# Redesigning a minibinder against a Tetrahymena acetyltransferase

The target was a GNAT family acetyltransferase from Tetrahymena thermophila.

Target sequence: MQLLKSNTIKIKTYYSHKLKTEMVAIYNPGNMEDEDILVIYDQVELLQNQVPCYHFYIVCKQDMNIAGHISLRTKTSYEEEYLWGNMGYTVNPKYQGRRYAYKASKLVIGFARKCKMNQIYMTVDPTNIASIKTILNLGGYYLETIEVPKDSSLYQVEQCDISCRYCVYI

Starting binder: MSGFSEITPTFEFEIDEDRDQDEVEERVEEVKESVLRAIERAGLAEDPDVRFIVYIDLFDRFVRIDVTIRR

Here is the predicted structure of the unmutated complex.
Amino acid sequence: MQLLKSNTIKIKTYYSHKLKTEMVAIYNPGNMEDEDILVIYDQVELLQNQVPCYHFYIVCKQDMNIAGHISLRTKTSYEEEYLWGNMGYTVNPKYQGRRYAYKASKLVIGFARKCKMNQIYMTVDPTNIASIKTILNLGGYYLETIEVPKDSSLYQVEQCDISCRYCVYI
Amino acid sequence: MSGFSEITPTFEFEIDEDRDQDEVEERVEEVKESVLRAIERAGLAEDPDVRFIVYIDLFDRFVRIDVTIRR
């Protein structure tokens, strides 16, 4: 490794204070698949608090159409990320009932492990029984019901006053 | 803050075909430590914040490290 010898760092003065550091690792997840679906990596964005959010399309292998979307946030320690959870998905109505949310979630959990995550938080409207069943099939367990602030992005998208938060150990 | 408030060096290196993710991450830590030592030895600005954004691409087999040094 020779890049550090390029003198690309310009430091003016020395002080006695300790350095404050942080590191954000961003991985290229590649595309993932099982026998029925492809999970196609779309992009990663750095959210306001430097939290990586990976975006994937769910593609049905039988017709090669986009069947849905799944995302992964690698932290939930800030208010907006806490409300959204780590992992969320949408499956288009035509493709519902094929376990695509479950299958895509299993694949993304594999990627989450490579990101050194130990658990996946998922939040869900308590009336969304299908999504709750998917979370339970992933081995998730209920943690709490949280209020969704009306000025949050989650409220603006989902229009729900409350959300149930689940944890999947991975 | 005379002349700079932020320095943004970038470091890149290729990943040998036989390196796995753990080996790559170990090398990233070595680079991070080397950068921090270089900042300290150069008489760095008072109490800088140092941020590393590390892109690890095991498919295209390269690493990019974007460093932000703020006063």
């Amino acid at each position: 490794m020779q890049l550090l010898k390029s003198n690309t760092i310009k430091i003016k003065t020395y002080y006695s204070h300790k350095l404050k550091t942080e590191m954000v690792a961003i991985y290229n997840p590649g595309n993932m698949e099982d026998e029925d679906i492809l999970v196609i990596y779309d992009q990663v964005e750095l959210l306001q608090n430097q939290v990586p959010c990976y975006h994937f399309y769910i593609v049905c292998k039988q017709d090669m159409n986009i069947a849905g979307h799944i995302s992964l946030r690698t932290k939930t320690s800030y208010e907006e990320e806490y409300l959204w959870g780590n992992m969320g998905y949408t499956v288009n109505p035509k493709y519902q009932g094929r376990r695509y949310a479950y299958k895509a979630s299993k694949l993304v959990i594999g990627f989450a492990r490579k990101c050194k995550m130990n658990q996946i938080y998922m939040t869900v409207d308590p009336t969304n029984i299908a999504s709750i069943k998917t979370i339970l099939n992933l081995g998730g367990y209920y943690l709490e019901t949280i209020e969704v602030p009306k000025d949050s992005s989650l409220y603006q998208v989902e229009q729900c006053d409350i959300s149930c938060r689940y944890c999947v150990y991975i | 803050m005379s002349g700079f408030s932020e320095i943004t060096p970038t470091f890149e290196f290729e990943i040998d075909e036989d390196r796995d993710q753990d080996e790559v991450e170990e090398r990233v830590e070595e680079v991070k430590e080397s950068v921090l030592r270089a900042i300290e030895r150069a008489g760095l600005a008072e109490d800088p914040d140092v941020r590393f954004i590390v892109y690890i691409d095991l498919f295209d087999r390269f690493v990019r490290i974007d460093v932000t040094i703020r006063r």

All structures and effects on binding described here are a model's predictions, not measurements.

## Step 1: V28L+G43L

Binder V28, in the helix, grazed target M23, while G43, in a loop, made no steady contact. Our calculations indicated that these swaps disfavored complex formation, and the starting design remained the current lead. The variant could not be placed reliably on the target. Extra bulk or the loss of a flexible glycine may have strained the binder.

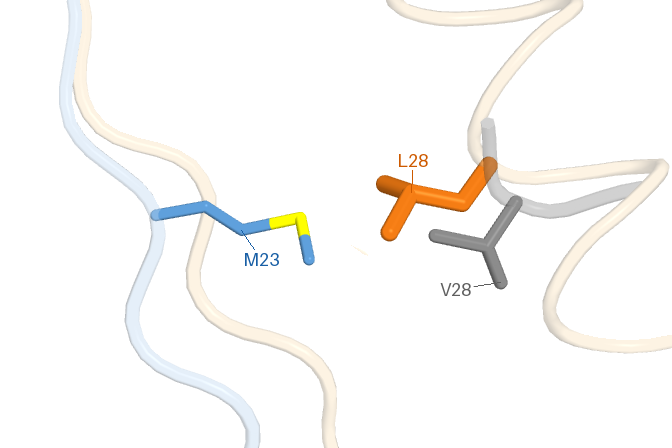
V28L beside target M23, with the old side chain gray, the new one orange and the target blue. The close-ups each come from a single predicted structure, whose polar contacts are dashed; some don't hold up in repeat predictions, and the text doesn't count them.

## Step 2: A45Y+I53R

Binder A45 was a loop residue without a lasting contact. I53, on the second strand, lay lightly against target V24, I26, L46 and Q50. With these swaps, affinity was predicted to fall. No dependable pose emerged. A charged arginine may have suited that largely nonpolar patch poorly, although the tyrosine could also have been responsible.

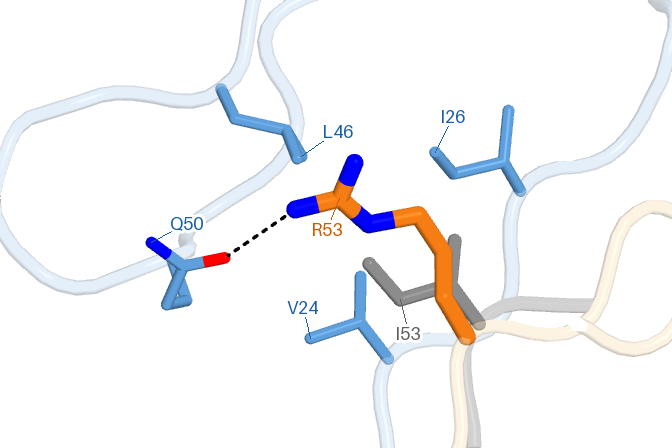
I53R with target V24, I26, L46 and Q50.

## Step 3: E12Q+D22N

Binder E12, on the first strand, had no regular partner, whereas helix residue D22 formed a salt bridge with target K116. We expected binding on par with the current lead's, so neither swap was kept. The pose shifted, and N22 hydrogen-bonded to K116, suggesting that a neutral acceptor could stand in for the charge.

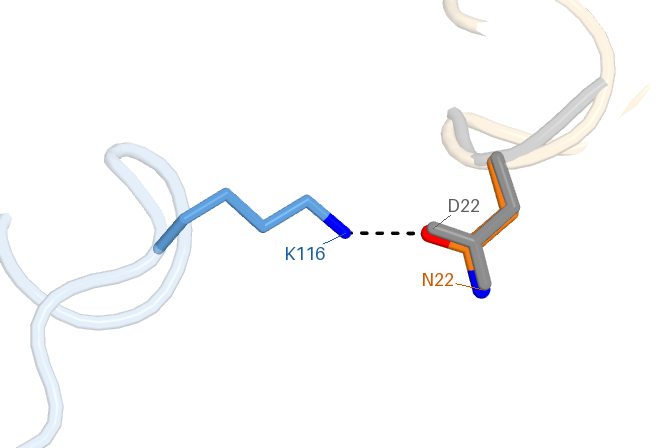
D22N with target K116.

## Step 4: F13L+E46K

Neither binder F13, on the first strand, nor loop residue E46 touched the target consistently. The variant was probably as good a binder as the current lead, which was retained. In a shifted pose, L13 brushed target L3 and binder I53 packed against target I26 and L46. These added contacts apparently brought no net benefit.

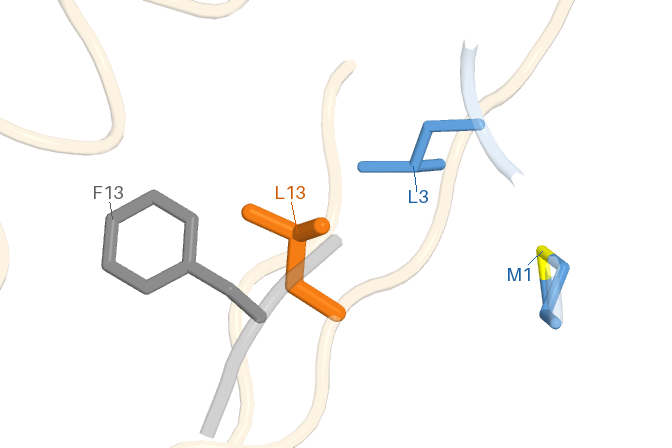
F13L with target M1 and L3.

## Step 5: L44W+V54I+I56M+F59S

Binder V54 and I56 paired with the target's strand through backbone hydrogen bonds spanning V24 to N28, and packed on its M23 and Y27, respectively. In the loops, F59 rested on target N28, P29 and G30, and L44 had no steady contact. The modelled variant looked like a worse binder than the current lead and had no trustworthy pose. Reshaping the paired strand's side chains may have spoiled the fit, but no swap could be singled out.

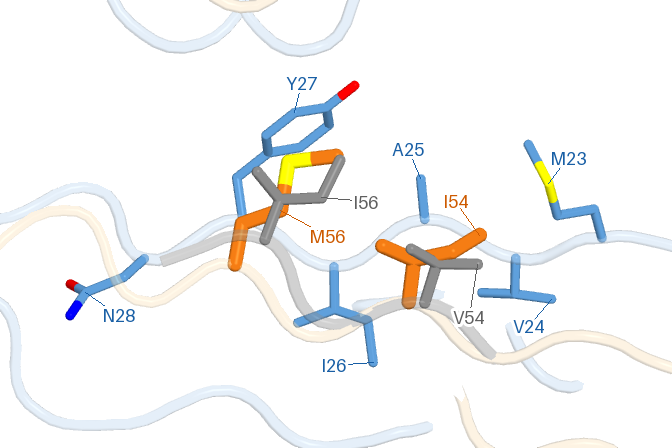
V54I+I56M with the target stretch from M23 to N28.

## Step 6: S34K+A45L+R51K+F52I

On the binder's pairing strand, R51 packed on target E22, while F52 made backbone hydrogen bonds to target E22 and V24 and packed on M23. Helix residue S34 and loop residue A45 lacked stable contacts. In silico, affinity declined relative to the current lead, and the binding mode was unresolved. Losing the aromatic ring beside M23 was one possible cause.

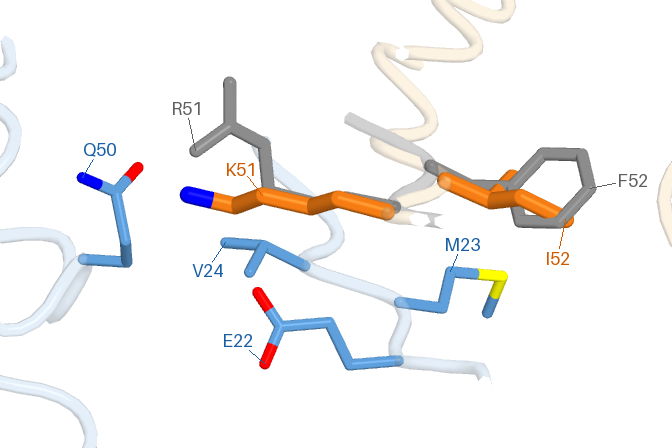
R51K+F52I with target E22, M23, V24 and Q50.

## Step 7: E12D+Q21K+V31F+S34E

Of these binder residues, only Q21, in the helix, held the target steadily, through a hydrogen bond to the backbone of K114. The calculations indicated that the swaps disfavored association, and they gave no reliable complex. A lysine near target K114 and K116 may have been repelled, or the large F31 may have disturbed the binder's own packing.

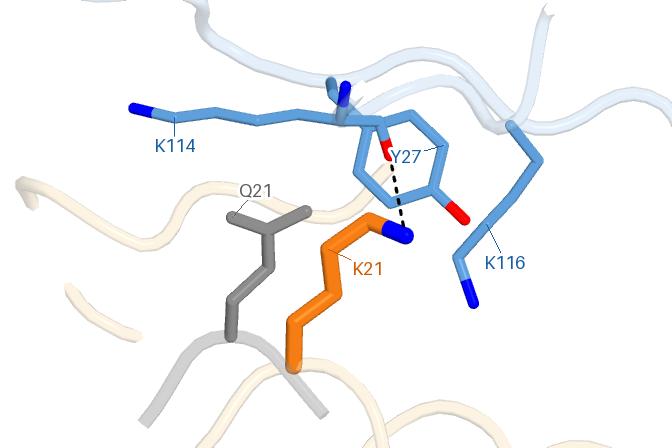
Q21K with target Y27, K114 and K116.

## Step 8: I56L+I69T

Binder I56 bonded through its backbone to target I26 and N28 and leaned on Y27. I69, on the third strand, made no lasting contact. Affinity was predicted to drop if the binder carried both swaps, and its position on the target became uncertain. Leucine lacks isoleucine's strand-favoring beta branch, which may have mattered, as might the polar threonine.

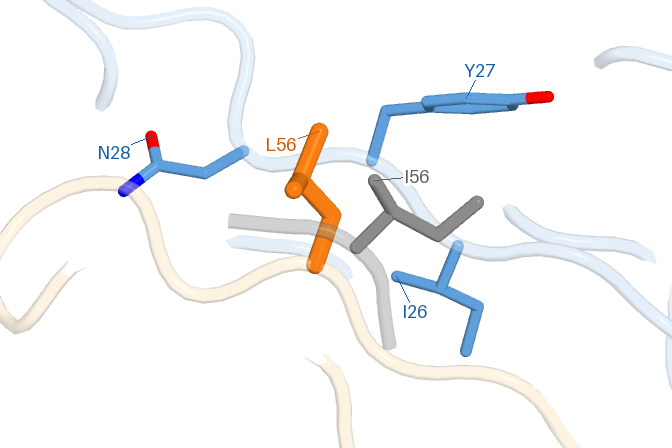
I56L with target I26, Y27 and N28.

## Step 9: A45W+D47Q+P48L+R51G

In the binder's loop, A45 had no steady partner, D47 skimmed target H17, K18 and K20, and P48 packed on target L19 and made a backbone hydrogen bond to K20. R51 lay against target E22. We expected weaker binding than the current lead's, and no convincing pose was found. Glycine, a poor strand former, may have loosened the pairing, though the loop swaps confounded this reading.

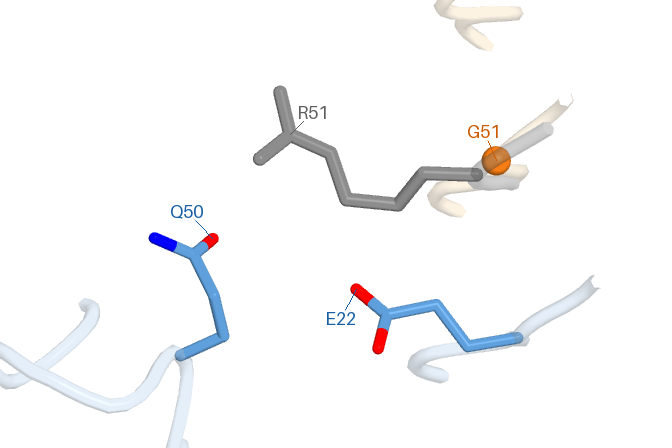
R51G with target E22 and Q50.

## Step 10: P9I+I56L

Binder P9, on the first strand, had no consistent contact, while I56 sat against target Y27. Versus the current lead, the variant was predicted to be the weaker binder, again without a settled pose. Every variant replacing I56 had now fared worse, which pointed to a preference for isoleucine, although that position was never changed alone.

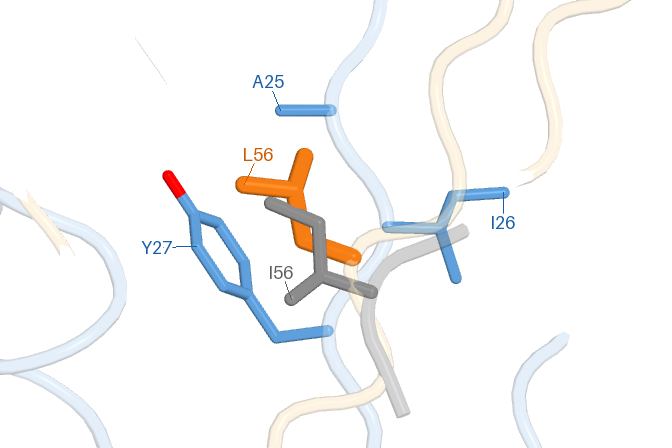
I56L with target A25, I26 and Y27.

## Step 11: E29M+F59I

Binder helix residue E29 only grazed target M23, and loop residue F59 packed on target N28, P29 and G30. In the model, the variant looked like a far better binder, and it became the current lead.

The pose shifted: M29 packed on target M23, binder I53 settled against target L46, and I59 kept only light contact with the target's loop. Methionine plausibly suited the nonpolar M23 better than a charged glutamate had, and the ring at position 59 appeared dispensable. The two contributions could not be separated.

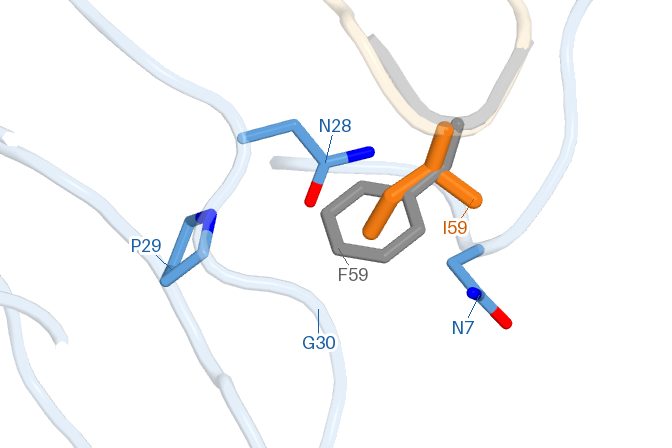
F59I with target N7, N28, P29 and G30.

## Step 12: A45G+P48V

In the current lead's loop, A45 had no regular contact and P48 now just brushed target K20. Computed affinity was level with the current lead's, and the swaps were not adopted. G45 grazed target K20, V48 made a backbone hydrogen bond to it, and binder Y55 packed on target I9. Added loop flexibility may have offset these gains.

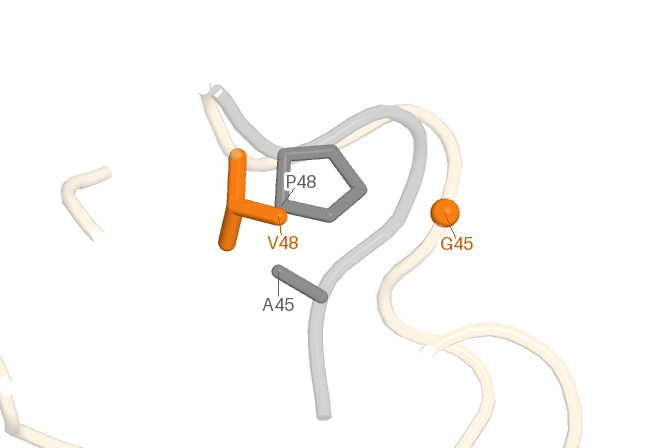
The binder swaps A45G+P48V.

## Step 13: F13H+E14D+D22E+I53K

Binder D22 formed its salt bridge with target K116, and I53 packed on target L46. F13 and E14, on the first strand, had no stable partners. Our calculations indicated that the swaps disfavored binding. In a different pose, the new glutamate at position 22 lost the bridge, and K53 merely brushed target E22. As in step 2, a positive charge at position 53 may have been a poor match for the nonpolar patch.

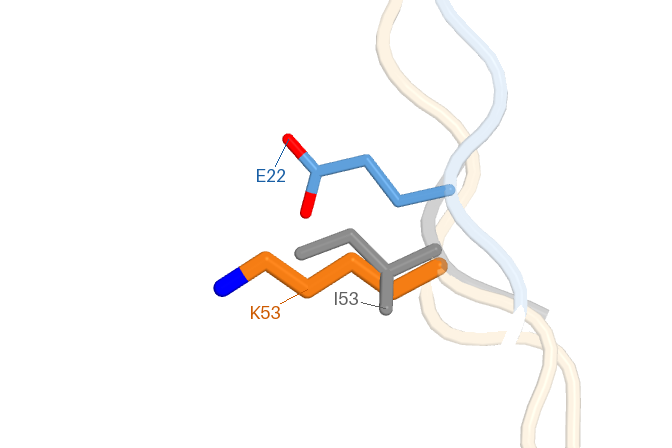
I53K with target E22.

## Step 14: P9L+K32R+P48V+R51K

Binder K32, in the helix, packed on target M23, and R51 on target E22 and Q50. P48 lightly touched target K20, and P9 had no steady contact. With these swaps, affinity was predicted to rise, and the variant became the current lead.

In a shifted pose, R32 hydrogen-bonded to target T21, K51 kept the arginine's partners, V48 skimmed target L19 and K20, and L9 found no partner. Arginine's longer reach and extra hydrogen-bond donors offered a plausible explanation, though no swap was isolated. The presence of R51K here also suggested that it had not been the main problem in step 6.

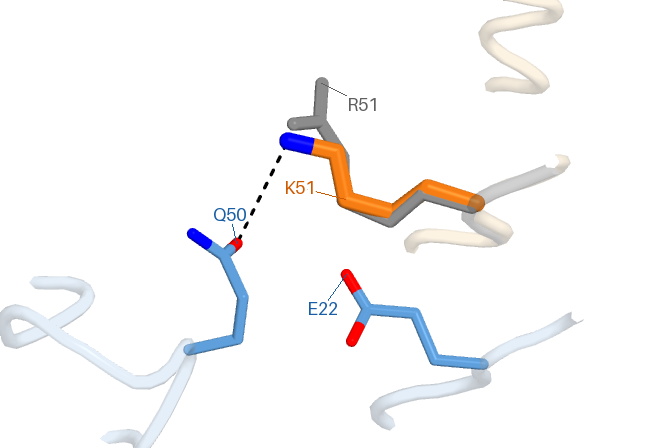
R51K with target E22 and Q50.

## Step 15: R32E+E40S+E46L+D49E

Binder R32 hydrogen-bonded to target T21, loop residue E46 grazed target K18, and strand residue D49 packed on target K20. E40, in the helix, had no lasting contact. We expected far weaker binding than the current lead's, and the variant could not be positioned with confidence. Reversing the charge at position 32 may have cost the T21 bond, while E46L removed an acid near the target's lysines.

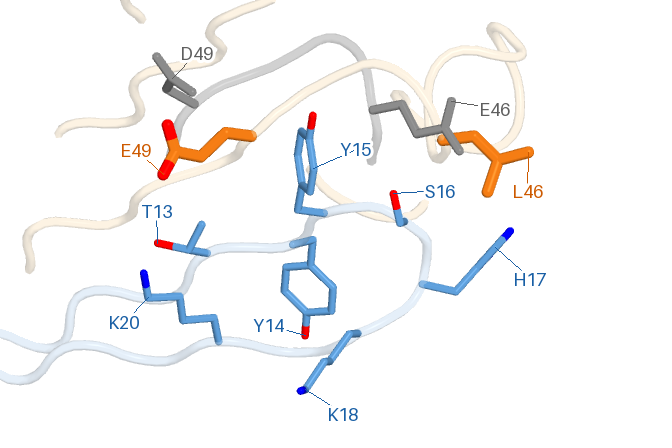
E46L+D49E with the target stretch from T13 to K18, and K20.

## Step 16: E40R+D49E+V50A+D60P

Binder D49 lay against target K20, V50 made backbone hydrogen bonds to target K20 and E22, and loop residue D60 brushed target N28. E40 had no steady partner. The variant was predicted to be a far weaker binder than the current lead.

E49 and A50 preserved the old contacts, and the strand even gained some. However, the pose shifted, and the helix lost its links from Q21, D22 and R32 to target K114, K116 and T21. Those losses probably outweighed the gains. D49E was shared with step 15, but the contacts did not establish it as the cause.

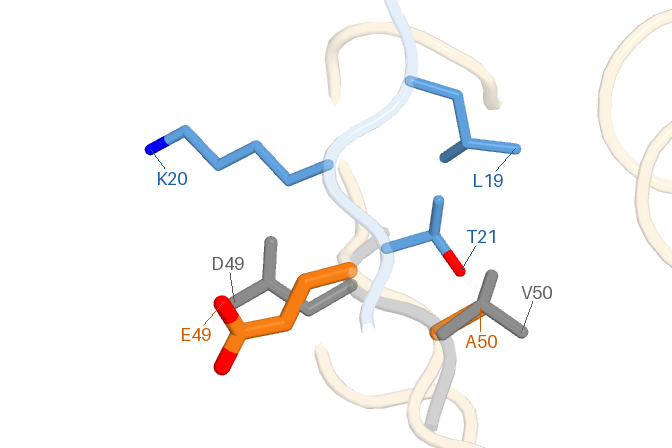
D49E+V50A with target L19, K20 and T21.

## What the predictions favor

The best design came from step 14. It carried E29M+F59I and P9L+K32R+P48V+R51K, and was predicted to bind far better than the start, with a confidently modelled interface.

Final binder: MSGFSEITLTFEFEIDEDRDQDEVEERVMEVRESVLRAIERAGLAEDVDVKFIVYIDLIDRFVRIDVTIRR

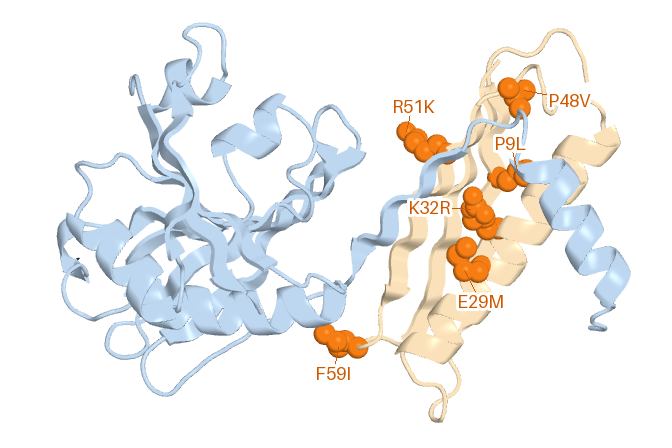
The final complex, with the target pale blue, the binder pale orange and the changed side chains as orange spheres.

The predictions favored a binder strand paired with target K20 to N28 through the backbones of V50, F52, V54 and I56. Nonpolar side chains suited this surface: binder F52, V54 and M29 against target M23, Y55 against I26, and I56 against Y27. Binder D49 and K51 lay beside the oppositely charged target K20 and E22, and D57 hydrogen-bonded to target N28.

The binder's helix supplied the other anchors. L36 and I39 covered target L19, and R32 bonded to T21. Q21 reached the backbone of target K114, E25 engaged Y27 and K116, and position 22 accepted aspartate or asparagine opposite K116.

The predictions argued against replacing I56, putting a positive charge at position 53, lengthening D49, or giving up the helix's polar links. Because every swap came with others, each of these cautions remains an inference.